The target is a DUF3846 domain-containing protein from Lachnospiraceae.

Target sequence: MKQEKIQAYLLRVNKLSGVVYKGYLAEVDNILEAEQRYVNYDEPHGLIAVVSITDKIDVICNDEGKLKNFPMNRFFVDDDGGVWDLLVGNAMCVRHNKDGEFTSILPEDIPVIEKHLVPIYPQGLIDYDESEERL

Starting binder sequence: MKKVIRADNENGIILVIIKNEDDPEKSAIIHINSFEDGTITIYVYDNKLRKLDEVPFDREVSDEELEELIDYLIDADLTAKEAAEYVKEKAEE

The two are predicted to dock like this:
């Protein structure tokens, strides 16, 4: 089966330093490989959680990140501005289609993601210069 | 039902999210900075991330006292405003 490349919105945090980066778009060649290399920090067989923030947008993150003391990243925030969870570790934001397959984030999705995933450290976010990054 | 999410990091930051689903006004977010000199600063936010207070403790706070303070905030059914008042009272002890 031909796998299409997709654009994901990445919410990176450095595992050792705890540095939280501004979100950025990156092309993902193989989402299953990206889950292990990026979301799970190259740990094999890491568990993945898929958390919906809207009816179209999902957040792919580590299912055990709080137990593994992954660094703090963002607050999960609902449509009314209420905090309902904490994102730790790296995350990939993607869309899904009606068949449940992951699809690309569109530019109009970025403000929606930023509304629902609020940085814990809003000052001092750093650009991650990986514009050619492929996952 | 009350949901509690806690995360700590190696830089002396503790974040506690207290979400009371039965009474949303009884929700708060507690952000604690611990410093090498043993002092702390506690920031108290409501569930909408509005900062209600920033409370420095101008004294040393042991790990035991800090954990007792956190346990109280988690166990009590306080509004974020009441949590901020409690933290301020503890800072003055």
């Amino acid at each position: 089966m031909k796998q299409e490349k997709i654009q994901a919105y990445l919410l990176r945090v450095n595992k050792l330093s705890g540095v939280v980066y501004k979100g950025y778009l990156a092309e993902v060649d193989n989402i299953l490989e990206a889950e292990q290399r990026y979301v799970n920090y190259d740990e094999p067989h890491g568990l993945i959680a898929v958390v919906s923030i809207t009816d179209k947008i999902d957040v792919i993150c580590n299912d055990e990140g709080k137990l593994k003391n992954f660094p703090m990243n963002r607050f999960f925030v609902d449509d009314d501005g209420g905090v309902w969870d904490l994102l730790v570790g790296n995350a990939m934001c993607v869309r899904h289609n009606k068949d449940g397959e992951f699809t690309s984030i569109l530019p109009e999705d970025i403000p929606v993601i930023e509304k629902h995933l609020v940085p814990i450290y809003p000052q001092g976010l750093i650009d991650y210069d990986e514009s050619e990054e492929r996952l | 039902m009350k949901k509690v999410i806690r995360a700590d990091n190696e830089n002396g930051i503790i974040l506690v999210i207290i979400k009371n689903e039965d009474d949303p006004e009884k929700s708060a977010i507690i952000h604690i900075n611990s410093f090498e000199d043993g002092t702390i600063t506690i920031y108290v936010y409501d569930n909408k991330l509005r900062k209600l207070d920033e409370v420095p403790f101008d004294r040393e706070v042991s790990d035991e006292e800090l954990e007792e303070l956190i346990d109280y905030l988690i166990d009590a059914d306080l509004t974020a405003k009441e949590a901020a008042e409690y933290v301020k009272e503890k800072a003055e002890e």

All structures and changes in binding described here come from computer prediction, not laboratory measurement.

## Design 1

What does K19R/E25D/H31Y do to the starting binder?

It is predicted to strengthen binding, and becomes the template. On the binder's third strand, His31 has no lasting contact, whereas Tyr31 lies against target Ile120 and Pro122. An aromatic ring suits these nonpolar neighbours and may explain the gain, though it is not tested alone. Binder Arg19 still meets target Trp84, but positions 19 and 3 lose hydrogen bonds to the target backbone. Binder Asp25 makes no steady contact.

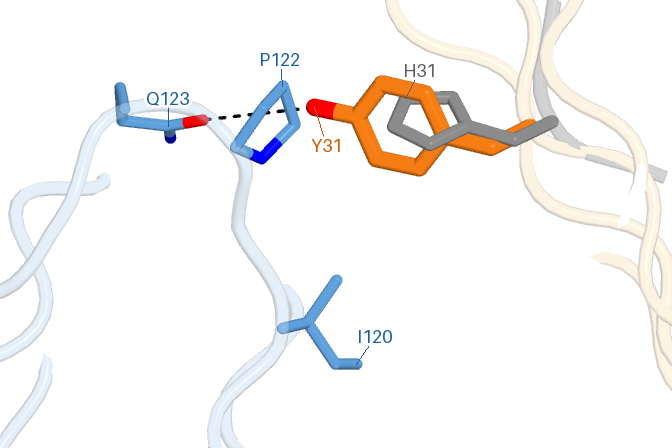
H31Y beside target Ile120, Pro122 and Gln123, with the old side chain gray, the new one orange and target residues blue. Only one of the repeated predictions is pictured each time, with dashes for its possible hydrogen bonds; the text follows the consensus of the predictions, so the two can differ.

## Design 2

How does A7V/I13N/R19K compare with the template?

It is predicted to weaken binding. Binder Val7 adds contact with target Leu86, and Lys19 regains its hydrogen bond to the backbone of target Val83. However, polar Asn13 only grazes target Met72, which Ile13 covers. Losing that hydrophobic contact plausibly outweighs the additions.

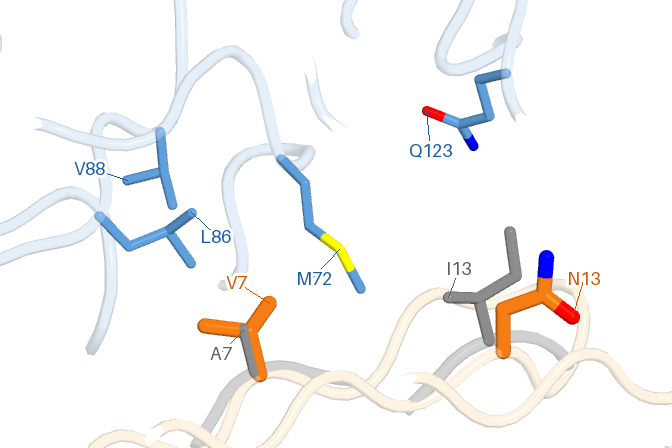
A7V/I13N near target Met72 and Leu86.

## Design 3

What follows from D8N/N11A/Y31F?

Predicted binding is essentially unchanged, so the template stays. Binder Phe31 keeps target Ile120 and Pro122 and also reaches Phe75, suggesting that the ring matters more than the hydroxyl. Binder positions 8 and 11 contribute little contact before or after. A new salt bridge from binder Arg19 to target Asp78 brings no net benefit.

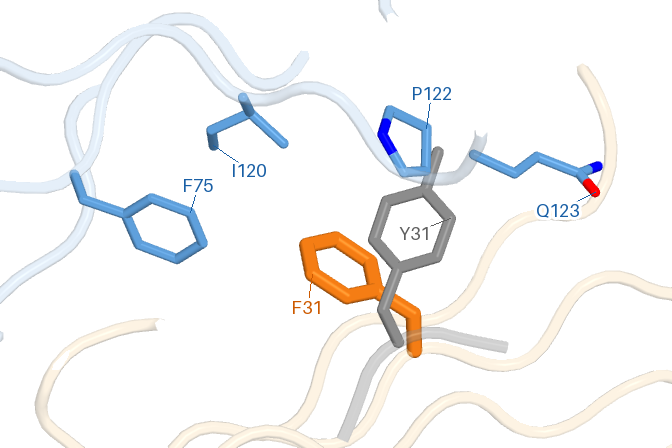
Y31F with target Phe75, Ile120 and Pro122.

## Design 4

How does the binder respond to R19F/I29W/Y45L?

These replacements are predicted to weaken binding sharply, leaving no reliable model of the complex. In the template, binder Ile29 sits against target Phe75 and Val83, where tryptophan may be too bulky. Losing binder Arg19 beside target Trp84 could also matter, while binder Tyr45 has little contact to lose.

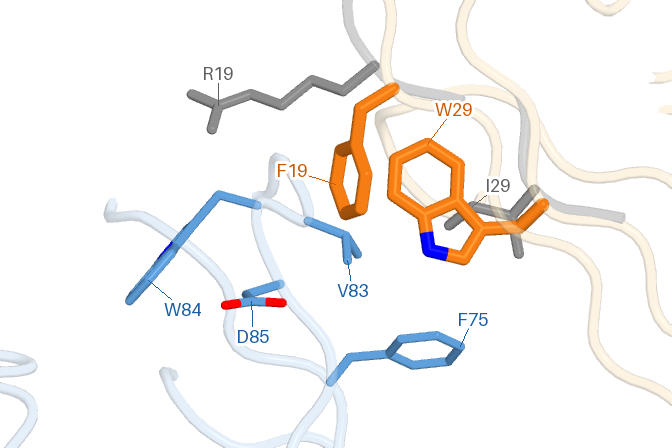
R19F/I29W near target Phe75, Val83 and Trp84.

## Design 5

What happens with L15A/R19K/L49W?

Binding is predicted to weaken greatly, and the binder's placement becomes uncertain. Binder Leu15, on the second strand, normally spans target Met72, Phe75 and Leu86, while Leu49 reaches from a loop to target Phe75, Val83 and Val118. Alanine probably leaves a gap in this hydrophobic patch, and tryptophan may fit it poorly.

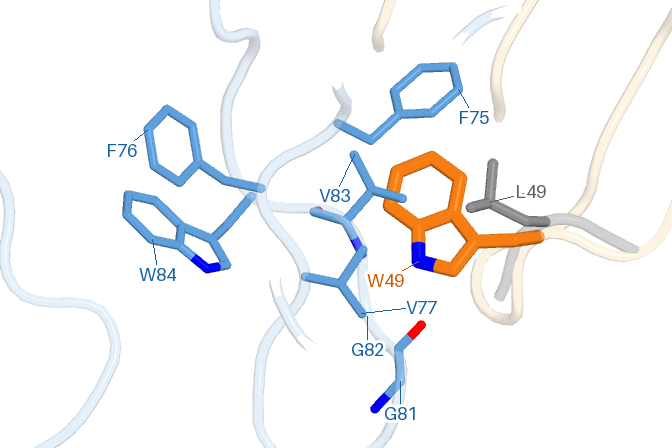
L49W, laid onto the template's pose, near target Phe75, Val77 and Val83.

## Design 6

Where does A7G/R19K/L49K leave the binder?

It is predicted to weaken binding severely, with no dependable bound arrangement. Binder Lys49 would bring a charge to the nonpolar target surface that leucine covers. Gly7 removes the methyl group facing target Met72 and may loosen the binder's first strand. Either could contribute.

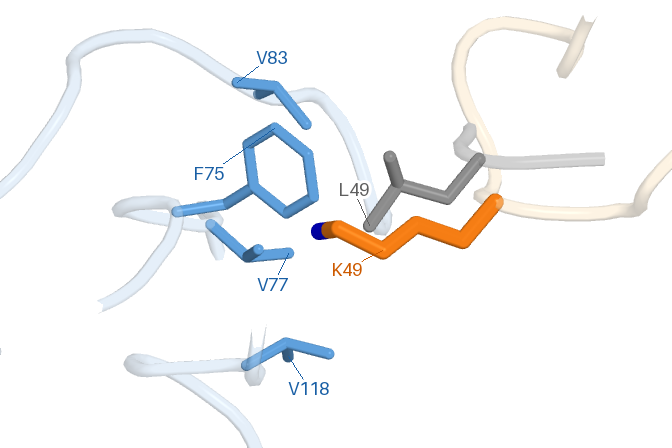
L49K with target Phe75, Val83 and Val118.

## Design 7

What is the effect of E10G/Y45M/D75N?

This design is predicted to strengthen binding and becomes the template. Binder Gly10, in a loop, and Asn75, in a helix, make no steady target contact, and Met45 brushes target Tyr121 as lightly as tyrosine does. Binder Tyr43 gains target Pro122, while Lys48 loses some contact with target Asp80. These small shifts do not clearly explain the gain.

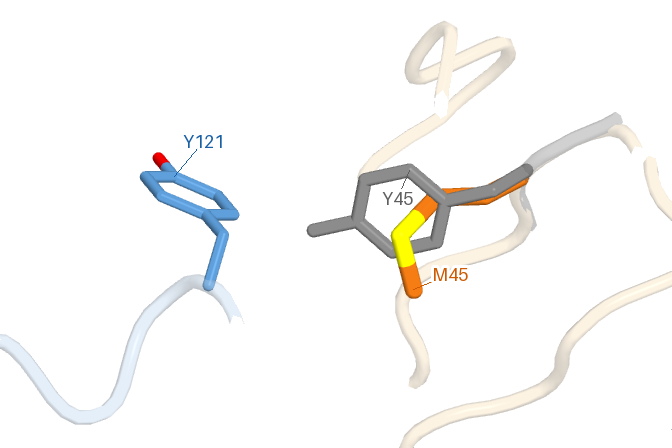
Y45M beside target Tyr121.

## Design 8

How does I17L/I40V/K48E fare?

It is predicted to weaken binding. Binder Leu17 keeps target Val83 but trades Phe75 for Asp85, a poorer partner for a hydrocarbon side chain. Binder Glu48 loses lysine's hydrogen bond to the backbone of target Asp80 and most contact with Gly81 and Gly82; its negative charge may also be unwelcome there. Binder position 40 stays outside the interface.

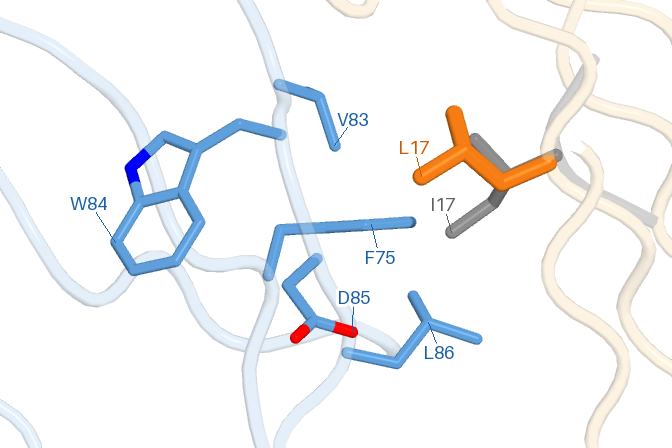
I17L among target Phe75, Val83 and Asp85.

## Design 9

What comes of N9L/I29L/L49I?

Binding is predicted to weaken drastically, and no trustworthy pose emerges. Binder positions 29 and 49 both face target Phe75 and Val83 in the template. Their replacements preserve size and hydrophobicity but move the branch point, so shape may matter here. Binder Asn9, beside target Met72, changes too, leaving the cause unresolved.

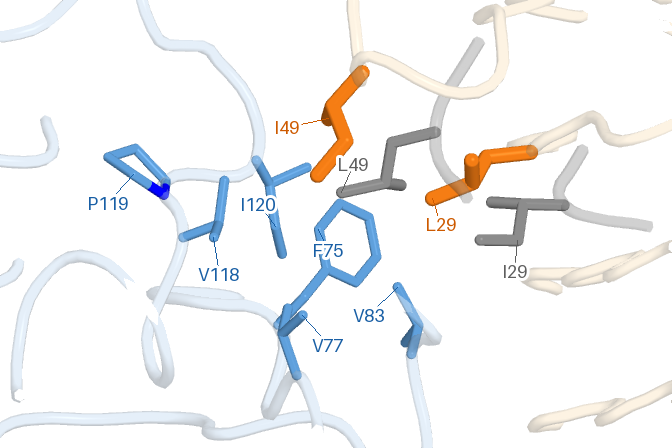
I29L/L49I around target Phe75, Val83 and Val118.

## Design 10

How does I17N/K48H/L49I affect the complex?

It is predicted to weaken binding greatly, without a convincing bound structure. Binder Asn17 would place a polar amide against target Phe75 and Val83. In the binder's loop, His48 may be too short to reach the backbone of target Asp80, and Ile49 reshapes a hydrophobic contact.

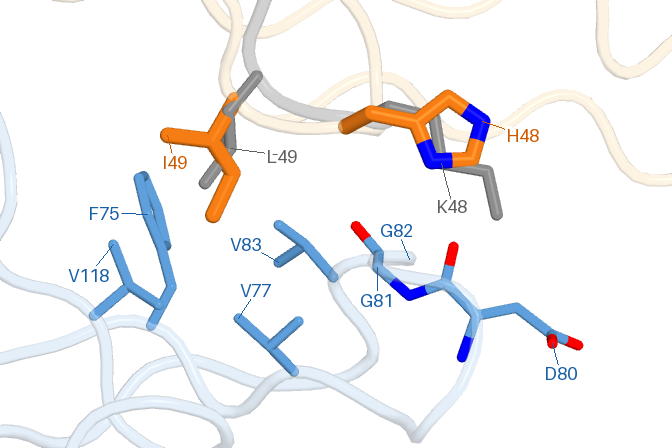
K48H/L49I near target Phe75, Asp80, Gly81 and Val83.

## Design 11

What does A7S/I17A/L49E change?

These replacements are predicted to weaken binding sharply, and the docking is unreliable. Binder Ala17 offers less surface to target Phe75 and Val83, Glu49 brings a charge to the same patch, and Ser7 puts a hydroxyl beside target Met72. All three plausibly erode hydrophobic contact.

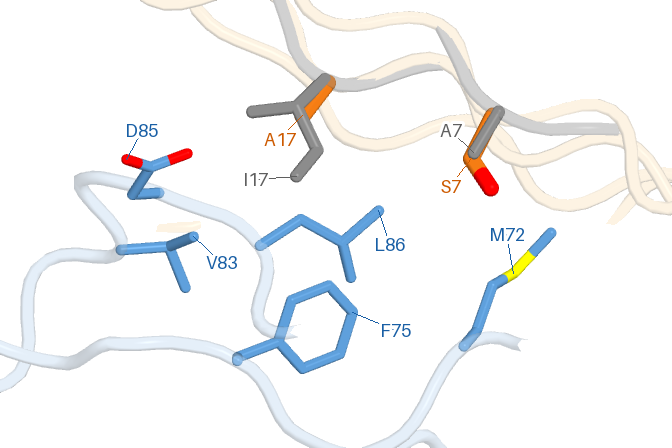
A7S/I17A, laid onto the template's pose, near target Met72, Phe75 and Val83.

## Design 12

What results from F35K/R50E/K51L?

The design is predicted to strengthen binding and becomes the template. Binder Lys51 only skims target Tyr121, but Leu51 settles against it, pairing a nonpolar side chain with an aromatic ring. Binder positions 35 and 50 have no lasting target contact either way. Leu51 is therefore the likeliest contributor, although indirect effects from the others remain possible.

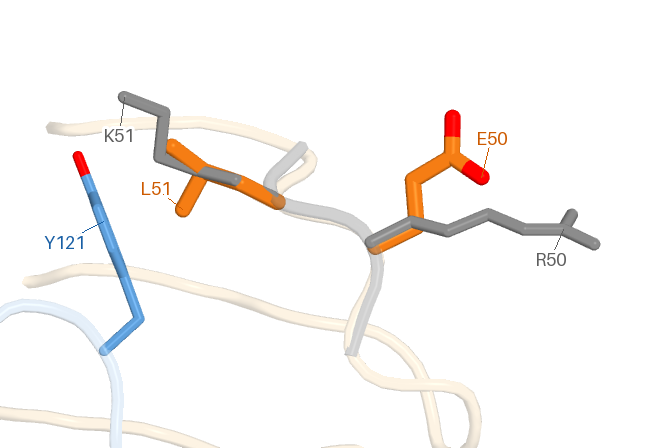
R50E/K51L beside target Tyr121.

## Design 13

How does I13W/L15V/K48Y perform?

It is predicted to weaken binding substantially. Binder Trp13, despite its size, hardly meets target Met72. The shorter Val15 keeps Met72 but loses target Phe75 and Leu86. Binder Tyr48 still covers target Gly81 and Gly82 but lacks lysine's hydrogen bond. Binder Tyr43 and Leu51 also lose target Tyr121, suggesting that the disturbance spreads.

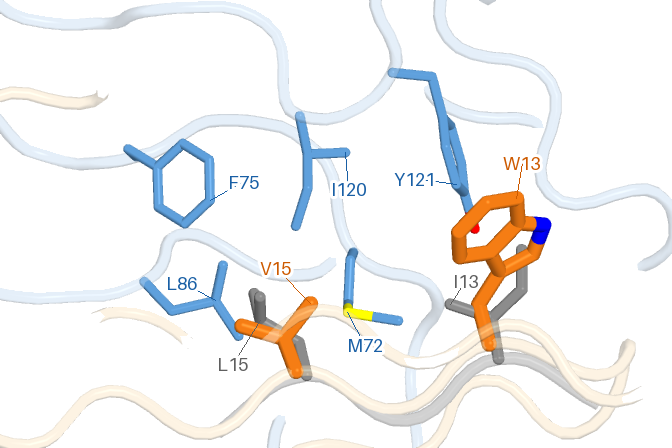
I13W/L15V with target Met72, Phe75 and Leu86.

## Design 14

What does the model make of I17V/L49F/L51Y?

Binding is predicted to weaken greatly. Binder Val17 keeps its partners, and Phe49 even adds target Val77 to those of leucine. Yet binder Tyr51 and Tyr43 both lose target Tyr121, Tyr31 loses target Gln123, and Ile5 loses target Lys66. The larger rings may shift the binder, so that one extra contact costs several others.

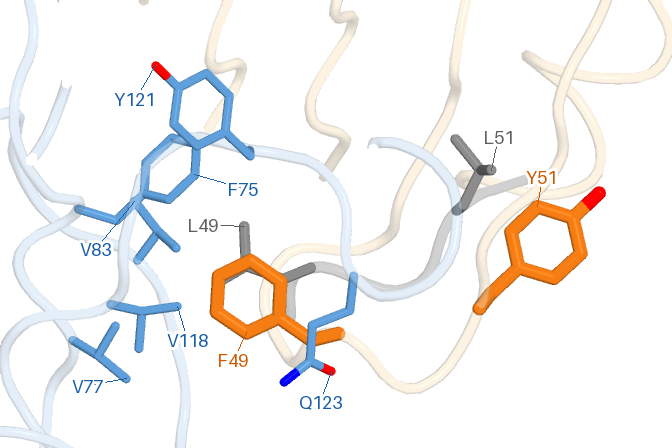
L49F/L51Y near target Phe75, Val77, Val83 and Tyr121.

## Design 15

What happens to binding with N11E/N47Y/K48S?

It is predicted to weaken by a wide margin. Binder Glu11 loses asparagine's hydrogen bond to the backbone of target Ser17. Short Ser48 loses the bond to target Asp80 and scarcely reaches Gly81. Binder Tyr47 keeps its main-chain hydrogen bond with target Val83 and adds contact with Gly82, apparently too little to compensate.

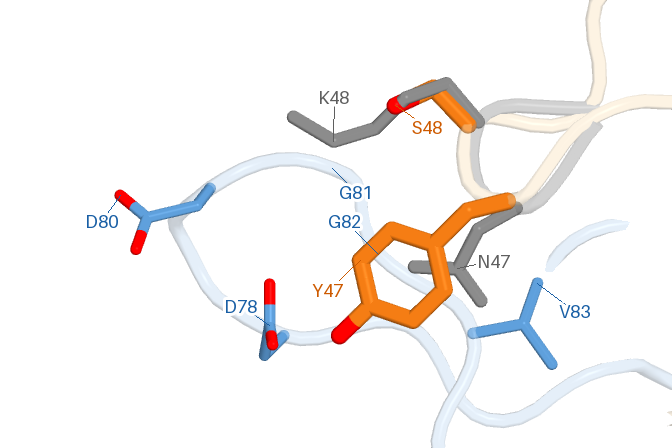
N47Y/K48S along target Asp80, Gly81, Gly82 and Val83.

## Design 16

How does I5K/Y31A/Y43H turn out?

It is predicted to weaken binding severely, leaving the pose in doubt. Binder Ile5 normally rests against target Lys66, Asp85 and Leu86; lysine there could be repelled by Lys66, despite the nearby aspartate. Binder Ala31 removes the ring over target Ile120, Pro122 and Gln123, and His43 offers target Tyr121 and Pro122 a smaller, more polar partner.

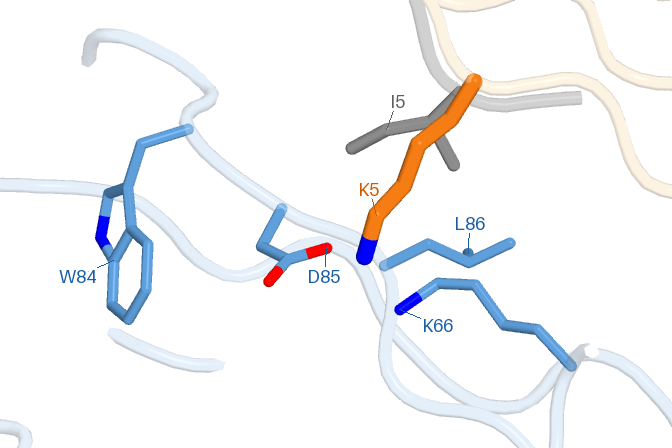
I5K, laid onto the template's pose, near target Lys66, Asp85 and Leu86.

## Design 17

What is the outcome of Y43F/N47W/E54M?

This combination is predicted to weaken binding greatly. Binder Phe43 keeps target Pro122 but loses Tyr121, which binder position 54 also stops brushing, and binder Tyr31 loses target Gln123. Binder Trp47 retains the main-chain bond with target Val83 and adds Gly82. As with Tyr47, that bulk may be unhelpful, but the contacts hardly explain so large a drop.

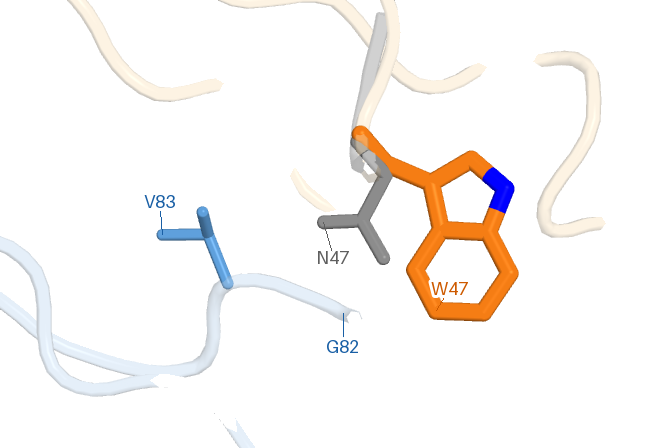
N47W beside target Gly82 and Val83.

## Design 18

How does I17K/Y31I/L49W measure up?

It is predicted to weaken binding drastically, with no credible placement on the target. Binder Lys17 would bring a charge, and Trp49 extra bulk, to target Phe75 and Val83. Binder Ile31 stays hydrophobic but lacks the flat ring that seems to suit target Pro122.

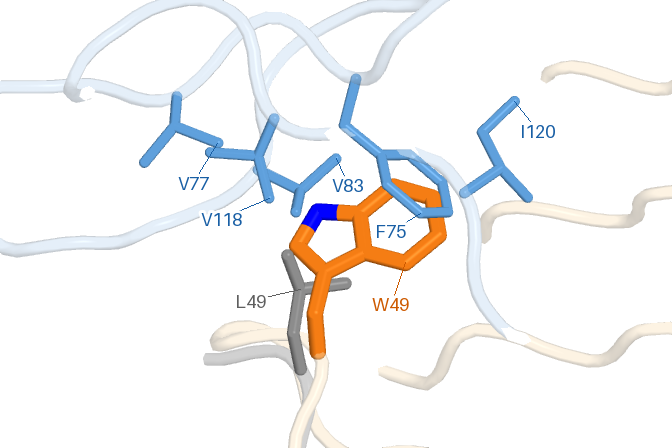
L49W, laid onto the template's pose, among target Phe75, Val83 and Val118.

## Design 19

What does Y31L/N33E/L49G do?

It is predicted to weaken binding. Binder Leu31 only skims target Ile120, Tyr121 and Pro122, Gly49 retains slight contact with target Phe75 and Val83, and Glu33 makes none. Binder Ala7 and Asn11 also lose their partners. The complex still holds together in the model, so Leu49 seems helpful rather than indispensable.

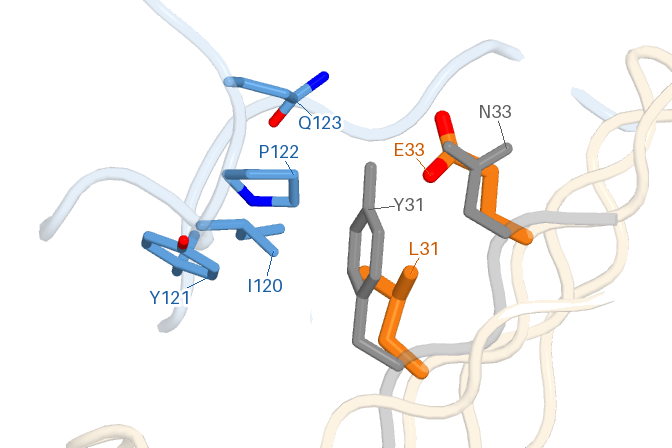
Y31L/N33E near target Ile120, Tyr121 and Pro122.

## What the predictions favor

Design 12 is the best overall, combining E10G/K19R/E25D/H31Y/F35K/Y45M/R50E/K51L/D75N. It is predicted to bind far more strongly than the starting binder, with a confidently modelled interface.

Final binder sequence: MKKVIRADNGNGIILVIIRNEDDPDKSAIIYINSKEDGTITIYVMDNKLELLDEVPFDREVSDEELEELIDYLINADLTAKEAAEYVKEKAEE

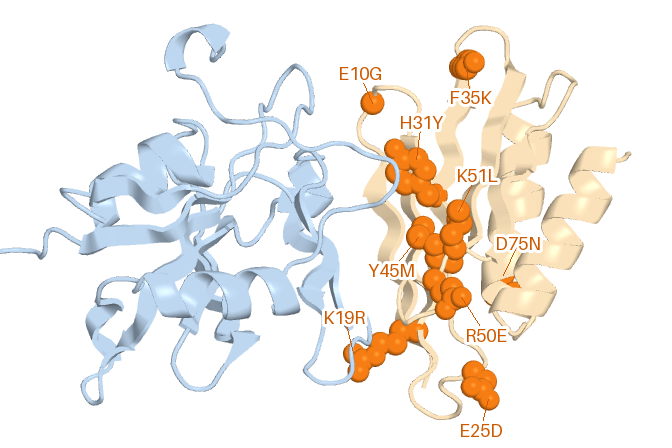
The final complex, with the target pale blue, the binder pale orange and side chains that differ from the start as orange spheres.

The predictions favor medium-sized aliphatic side chains over the target's hydrophobic patch of Met72, Phe75, Val83, Leu86 and Val118. Binder Ile5, Ile13, Leu15, Ile17, Ile29 and Leu49 supply these, alongside the small Ala7. At target Ile120 to Gln123, they favor an aromatic ring at binder position 31, either tyrosine or phenylalanine, together with Tyr43 and Leu51.

Polar contacts frame this surface. Binder Asn11 and Lys48 donate hydrogen bonds to the backbones of target Ser17 and Asp80, Asn47 pairs main chains with target Val83, and Arg19 lies against target Trp84.

The predictions disfavor charged or polar groups on the hydrophobic patch, shrinking or enlarging the side chains that cover it, large rings at binder position 47, and replacing Lys48. Every design that replaces binder Ile17 or Leu49 falls behind its template, even with similar side chains. Because replacements always come in groups, these preferences are inferences from the overall pattern.